Target, a DUF1902 domain-containing protein from Streptomyces: MATTTYWTWIVECDEPGTGRRIASEGEVLAPLDATEQEIRQRLFPDLTAELQRRYGAGFQVEDLAPSCRFDRK

Starting nanobody, numbered sequentially along the chain: DVQLVESGGGLVQPGGSLRLSCAASESYFDLGDAAWYRQGPGEQRELVAVILSSTFKIYADSVKGRFTISRDNAKNMVYLLMSNLRPEDTAVYYCNRDPGGPWGQGTQVTVSS

Predicted starting complex, target first:
């Protein structure tokens, strides 16, 4: 049966303007059989918006060399 | 008119733990994120951690897995639990909501044998 569960996520990416790496983490609700692509599509707009709130506009998280890990809880 | 007071710093041996606290004016964190920054000797101030919600946090890669940010909105408190401390974590630590905002005095953390 298709149902939803929480997934833990970690996205490492370049910190805008500094050359350091940052790791963002959290949980997202998605189907048990979600692919990594589907989870990125749910997550990345929200992550981009939050990073832009802190660092200004002019990038998407896709431009920050992201490295992702997703695990079902 | 926001007041932020950092505390909990000190001298600790490598591998040790500390818990930093940030006390804020009533309602300060109700509407926004909370963050910790640090500035080491001769370094620029850098992001350490942000908490947006209990399920959305950002960490500098250098502290991921060792530090945990948390908050208690009922008390207007933000915390940074630091474990497995290393000499490179030596810095003055500051809390804030807005990276462009005013900075407090901070709390000194020194990791040395």
């Amino acid at each position: 049966m298709a149902t939803t569960t929480y997934w833990t996520w970690i996205v490492e990416c370049d910190e805008p303007g500094t050359g350091r790496r940052i790791a963002s983490e959290g949980e997202v609700l998605a189907p048990l059989d979600a692919t990594e692509q589907e989870i990125r599509q749910r997550l990345f707009p929200d992550l981009t918006a939050e990073l832009q709130r802190r660092y200004g506009a002019g990038f998407q998280v896709e431009d920050l060399a992201p490295s992702c890990r997703f695990d079902r809880k | 008119d926001v007041q932020l007071v950092e505390s909990g710093g000190g001298l600790v041996q490598p591998g040790g733990s500390l818990r930093l606290s940030c006390a804020a004016s009533e309602s300060y964190f109700d509407l926004g994120d909370a963050a910790w920054y640090r500035q080491g000797p001769g370094e620029q101030r850098e992001l350490v951690a942000v908490i947006l919600s209990s399920t959305f946090k950002i960490y500098a890669d250098s502290v991921k897995g060792r530090f945990t940010i948390s908050r208690d909105n009922a008390k207007n408190m933000v915390y940074l639990l630091m474990s497995n401390l290393r000499p490179e974590d030596t810095a003055v630590y500051y809390c804030n909501r807005d990276p462009g905002g005013p900075w407090g005095q901070g709390t000194q953390v020194t990791v040395s044998s």

All structures and changes in binding below were predicted, not measured.

## Mutant 1

Taken together, V50D and L52R were predicted to strongly disfavor binding. In CDR2, the binder's Val50 had rested against target Arg54, and its Leu52 against target Glu50. The new charges looked complementary to those helix residues, but no reliable complex emerged, perhaps because nonpolar contact mattered more there. The starting design remained the current lead.

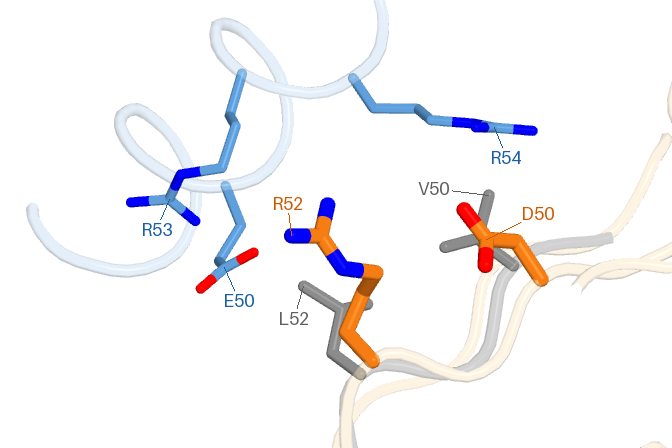
L52R and V50D near target Glu50, Arg53 and Arg54, with old side chains gray, new ones orange and target residues blue. These views use one predicted model apiece and draw its polar contacts as dashes; only those that persist from model to model count as bonds in the text.

## Mutant 2

Once T55G and F56Y were in the sequence, predicted affinity was higher. Gly55 gave up the threonine's packing and backbone hydrogen bond with target Glu27. Tyr56 kept the phenylalanine's contacts with target Trp9, Leu47 and Glu50 and also reached Leu43. Broader packing, or glycine's freedom to bend the loop, may have helped. This became the current lead.

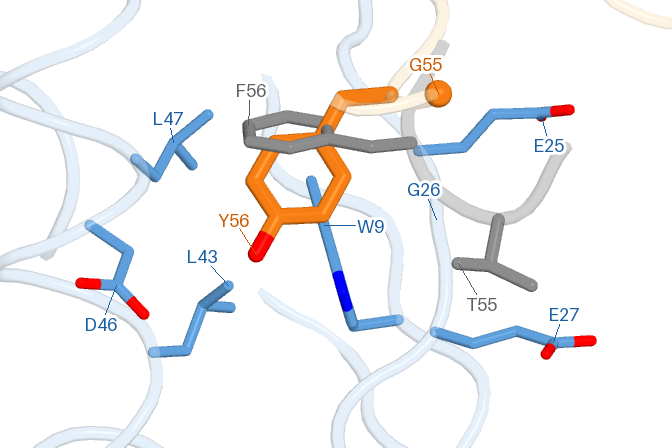
F56Y and T55G near target Trp9, Glu27, Leu43 and Leu47.

## Mutant 3

When D30S and L52F were introduced, modelled binding declined. Binder position 30, in CDR1, made no lasting contact either way. Phe52 packed against target Glu50 and Arg54, which the leucine now only grazed, and binder Ser54 switched from packing to hydrogen bonding with Glu50. These contacts did not explain the decline, and the edits were dropped.

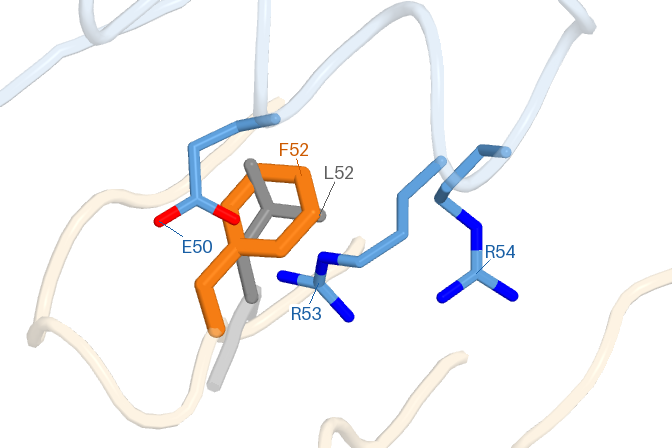
L52F near target Glu50, Arg53 and Arg54.

## Mutant 4

The mutant with L52F and I58L was predicted to be beneficial. Phe52 again lay against target Glu50, with binder Ser54 hydrogen bonded to that glutamate. Leu58 covered target Ile22, as the isoleucine had. Since L52F was shared with mutant 3, the opposite outcomes pointed to its partners: I58L may have fitted better, D30S may have hurt, or both. This became the current lead.

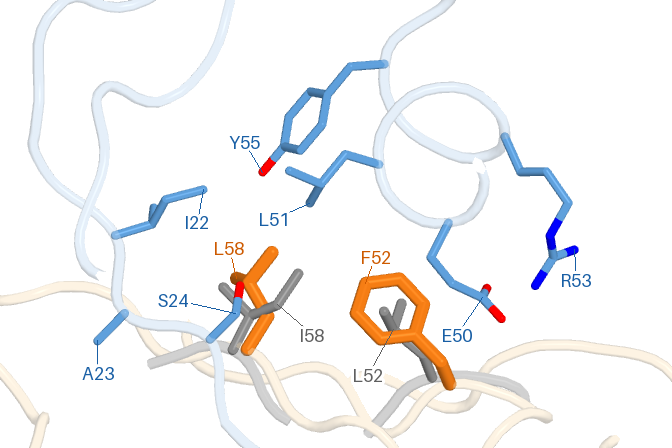
I58L and L52F near target Ile22, Glu50 and Leu51.

## Mutant 5

With Y56I and K57R, binding was expected to stay about level. Ile56 held on to target Trp9 and Leu47 but lost the tyrosine's contacts with Leu43, Asp46 and Glu50. Arg57 kept the lysine's backbone hydrogen bond to target Glu25, packed against that residue, and added salt bridges to Glu25 and Glu27. The extra contacts brought no clear net gain, and the current lead stood.

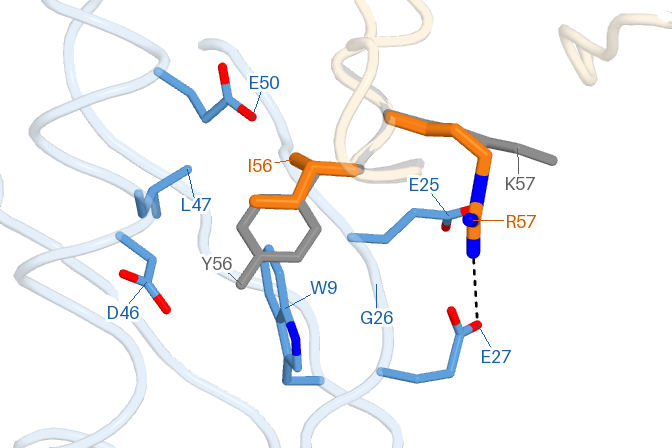
Y56I and K57R near target Trp9, Glu25, Glu27 and Leu47.

## Mutant 6

Carrying Y28N and Y56I, the modelled complex appeared about as stable as the current lead's. Binder position 28 had no persistent contact before or after. Ile56 packed only against target Trp9, while binder Lys57 settled against target Glu25. The tyrosine's wider reach thus seemed dispensable, even without Arg57. Neither edit was kept.

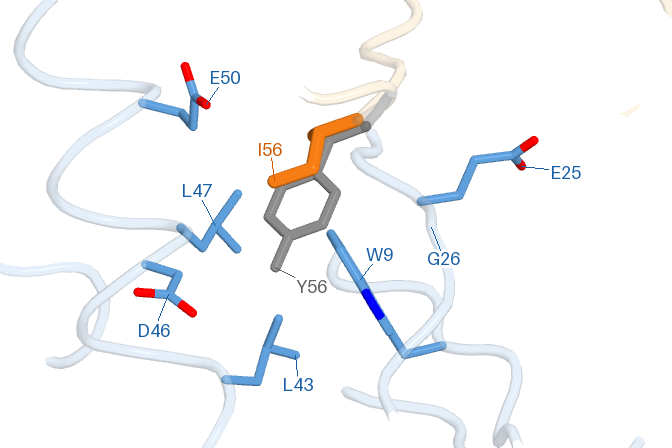
Y56I near target Trp9, Leu43, Leu47 and Glu50.

## Mutant 7

As a group, A35K, F52M, Y56K and K57E were predicted to weaken binding sharply. No dependable pose was found. In the current lead's arrangement, Lys35 would sit near target Arg54 and Glu57 beside target Glu25, both like-charge pairings. Lys56 would bring a charge to the target's nonpolar Trp9 and Leu47, and Met52 would remove the ring from target Glu50. Any of these could have contributed, and all were discarded.

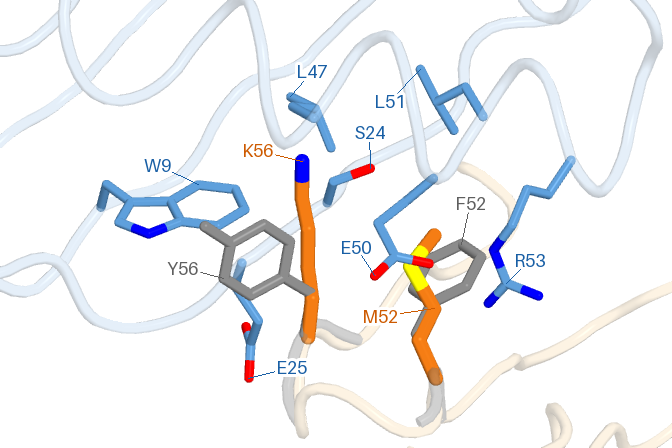
Y56K and F52M laid onto the current lead's pose, near target Trp9, Leu47 and Glu50.

## Mutant 8

With A34V, Y56F, L58I and G100D in place, predicted affinity was much lower. Phe56 matched the tyrosine's contacts, Ile58 touched target Leu51 as well as Ile22, and binder positions 34 and 100 still had no steady partner. The contacts left the loss unexplained, although the set undid edits from both earlier improvements. The current lead was retained.

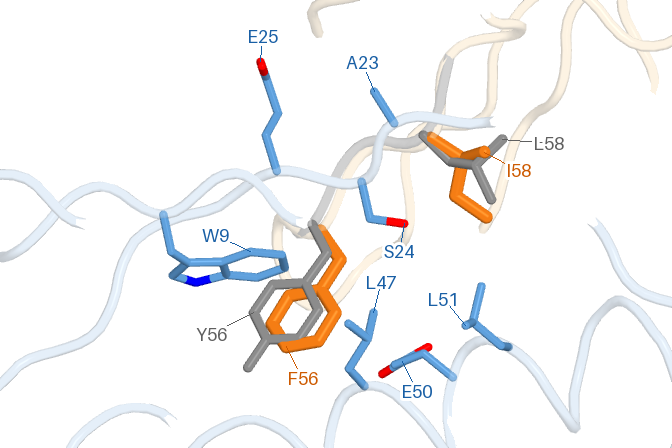
Y56F and L58I near target Trp9, Leu47 and Leu51.

## Mutant 9

When F52Y, Y56F, K57E and L58P entered the current lead, modelled binding fell steeply. The complex could not be placed with confidence. The two aromatic swaps were conservative, but Glu57 would face target Glu25. Proline, replacing the leucine on target Ile22, might also distort the binder stretch whose backbone paired with the target's strand. The set was dropped.

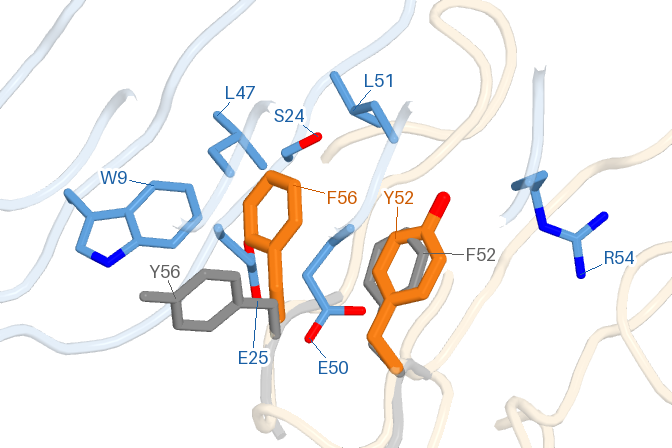
Y56F and F52Y laid onto the current lead's pose, near target Trp9, Leu47 and Glu50.

## Mutant 10

The combination of A35G, Y56F, L58V and R97Y was computed to be highly detrimental. Phe56 preserved the tyrosine's packing, and Val58 met target Ser24 as well as Ile22. Binder positions 35 and 97 only brushed target Arg54, before and after. No lost contact accounted for the result, though, as in mutant 8, a beta-branched residue had displaced Leu58. Nothing was carried forward.

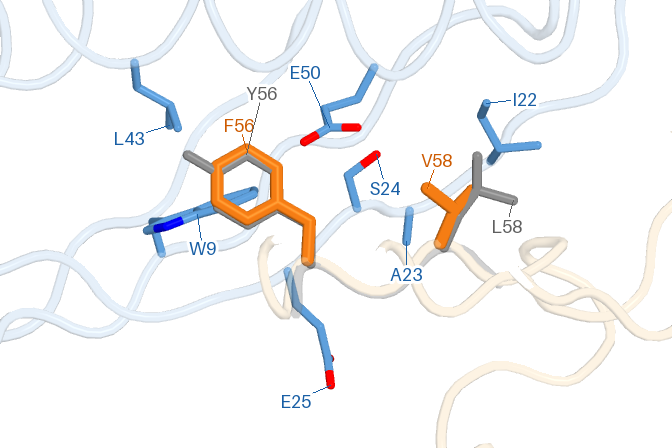
Y56F and L58V near target Trp9, Ile22 and Ser24.

## Mutant 11

With F52R and Y59D, binding was expected to decrease greatly. No trustworthy pose remained. Binder Tyr59 had hydrogen bonded through its backbone to target Ala23 and lain against Glu25, where aspartate would probably be repelled. As in mutant 1, arginine at binder position 52 accompanied a large loss despite the nearby target Glu50, but again it was not tested alone. The current lead stood.

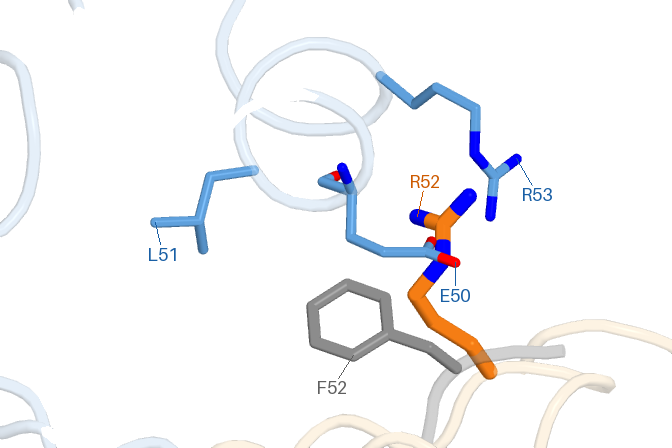
F52R laid onto the current lead's pose, near target Glu50, Leu51 and Arg53.

## Mutant 12

Carrying D33Y and Y56M, the predicted complex appeared far less stable. The binder adopted a different pose. Its Asp33 had formed a salt bridge with target Arg53 while sitting close to the like-charged Glu50, whereas Tyr33 packed on Arg53 and hydrogen bonded to Glu50. Met56 kept target Trp9, Leu43 and Asp46 but lost Leu47 and Glu50. The added bulk in CDR1 may have forced the shift, and both edits were dropped.

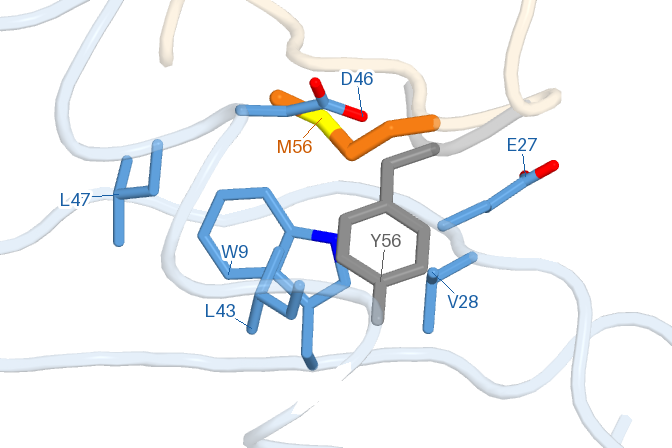
Y56M near target Trp9, Leu43 and Asp46, with the old binder laid onto the new pose.

## Mutant 13

Taken as a pair, A35E and F52N appeared to strongly disfavor binding in the model. Glu35 formed a salt bridge with target Arg54, and Asn52 traded the ring's packing on target Glu50 for a hydrogen bond. Binder Ser54 lost its own bond to Glu50, and binder Tyr56 shifted from target Leu43 and Asp46 toward Ser24. The new polar contacts apparently could not repay the disruption, and the current lead stayed.

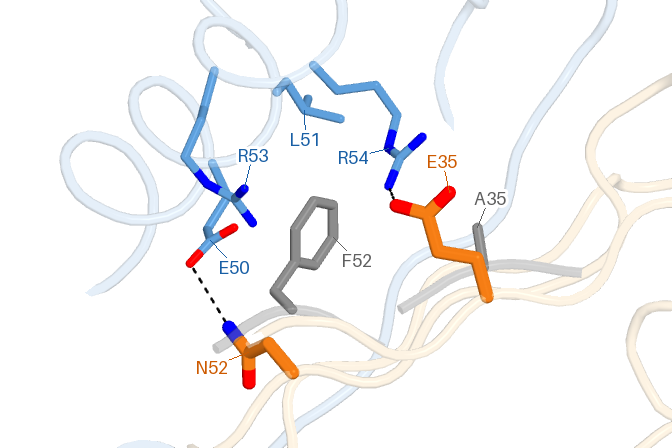
F52N and A35E near target Glu50 and Arg54.

## Mutant 14

Once D33G, F52L, S53G and S54R were made, predicted affinity was far lower. The binding position became uncertain. The edits removed the binder's salt bridge to target Arg53, along with the ring and the serine hydroxyl that had met target Glu50. The new glycines may also have loosened the loops. None was kept.

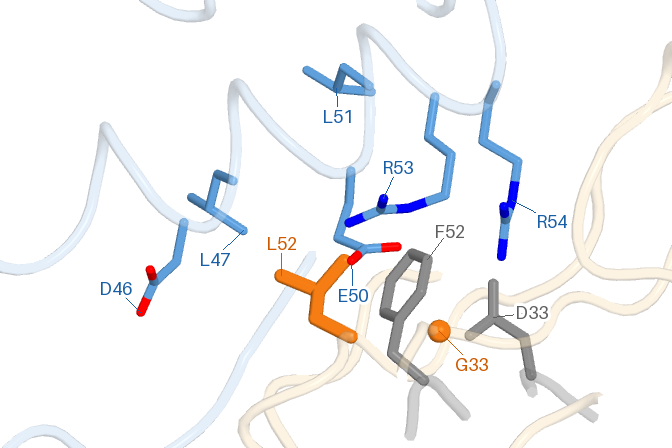
F52L and D33G near target Glu50, Arg53 and Arg54.

## Mutant 15

When D33S, A34I, Y56I and K57R were introduced, modelled binding improved. Ile56 and Arg57 repeated their contacts from mutant 5, where that pair was neutral, so the CDR1 edits probably tipped the balance, although neither had a steady target contact. Ser33 gave up the salt bridge to target Arg53 but removed a negative charge beside Glu50.

Elsewhere, binder Asp98 in CDR3 gained a salt bridge to target Arg54. Binder Glu46 lost its bridge to target Arg20, and binder Asp61 no longer crowded the like-charged target Glu12. This became the current lead.

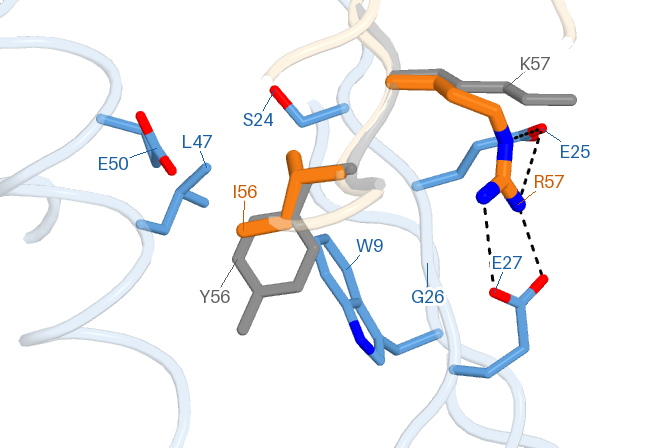
Y56I and K57R near target Trp9, Glu25, Glu27 and Leu47.

## Mutant 16

The set V50N, G55H, R57Y and D98L was predicted to be severely detrimental. It gave no credible pose. Tyr57 could not replace the arginine's salt bridges to target Glu25 and Glu27, nor Leu98 the aspartate's to target Arg54. Asn50 made the valine's contact with Arg54 polar, and His55 added bulk near Glu25. The causes could not be separated, and the current lead stood.

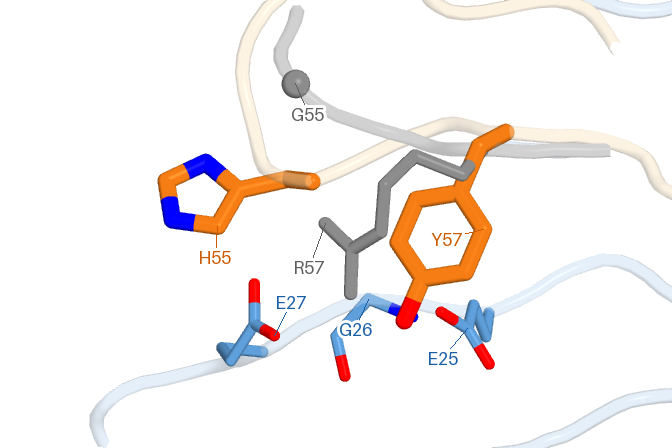
R57Y and G55H laid onto the current lead's pose, near target Glu25, Gly26 and Glu27.

## Mutant 17

With S54I, I56T, L58T and D98S, binding was expected to drop substantially. The model found no convincing arrangement. The threonines offered less nonpolar surface to target Trp9, Leu47 and Ile22. Ile54 lacked the hydroxyl that had bonded to target Glu50, and Ser98 lacked the charge that had paired with target Arg54. All were discarded.

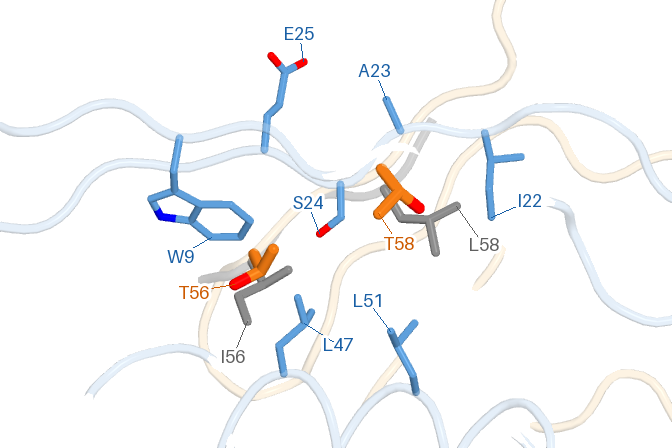
I56T and L58T near target Trp9, Ile22 and Leu47.

## Mutant 18

Carrying I56W and D98E, the computed complex appeared much less stable. Its pose was unresolved. Tryptophan may have been too large for the isoleucine's place against target Trp9 and Leu47. Glu98 kept the charge, but its extra length may have spoiled the fit against target Arg54. Neither edit was kept.

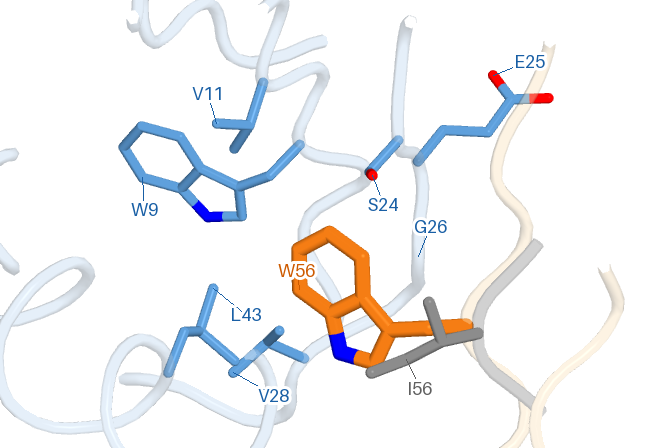
I56W near target Trp9, Val11 and Leu43.

## Best design and target preferences

Mutant 15 was the best overall, with a confidently modelled interface and much better predicted binding than the start. It carried D33S, A34I, L52F, T55G, F56I, K57R and I58L.

Final sequence: DVQLVESGGGLVQPGGSLRLSCAASESYFDLGSIAWYRQGPGEQRELVAVIFSSGIRLYADSVKGRFTISRDNAKNMVYLLMSNLRPEDTAVYYCNRDPGGPWGQGTQVTVSS

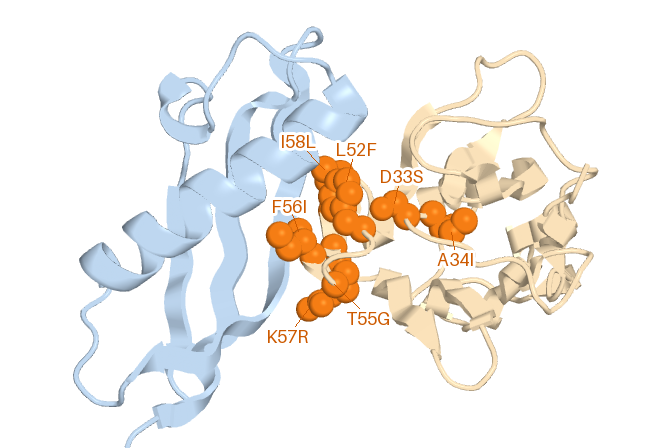
The final complex, with the target pale blue, the binder pale orange and side chains differing from the start as orange spheres.

Along the target's strand, the predictions favored backbone pairing of binder residues 57, 59 and 61 with target Glu25, Ala23 and Arg21. The preferred binder side chains were a basic residue at 57 facing target Glu25 and Glu27, Leu58 on target Ile22, Tyr59 against target Glu25, and Lys64 paired with target Glu12. Binder position 56 suited isoleucine or tyrosine against target Trp9 and Leu47, next to a glycine at 55.

On the helix, the predictions favored nonpolar packing alongside polar bonds. Binder Phe52 and Ser54 met target Glu50, while binder Tyr37, Leu47, Val50 and Asp98 surrounded target Arg54. A small neutral residue at binder position 33, with Ile34 beside it, also seemed to help.

The predictions argued against charged or small polar residues at binder positions 50, 52 and 56, acids at 57 or 59, replacing Leu58 or Asp98, and bulk such as Tyr33 or Trp56. Every mutant combined edits, so these preferences remain inferences. Added salt bridges alone did not ensure better predicted binding.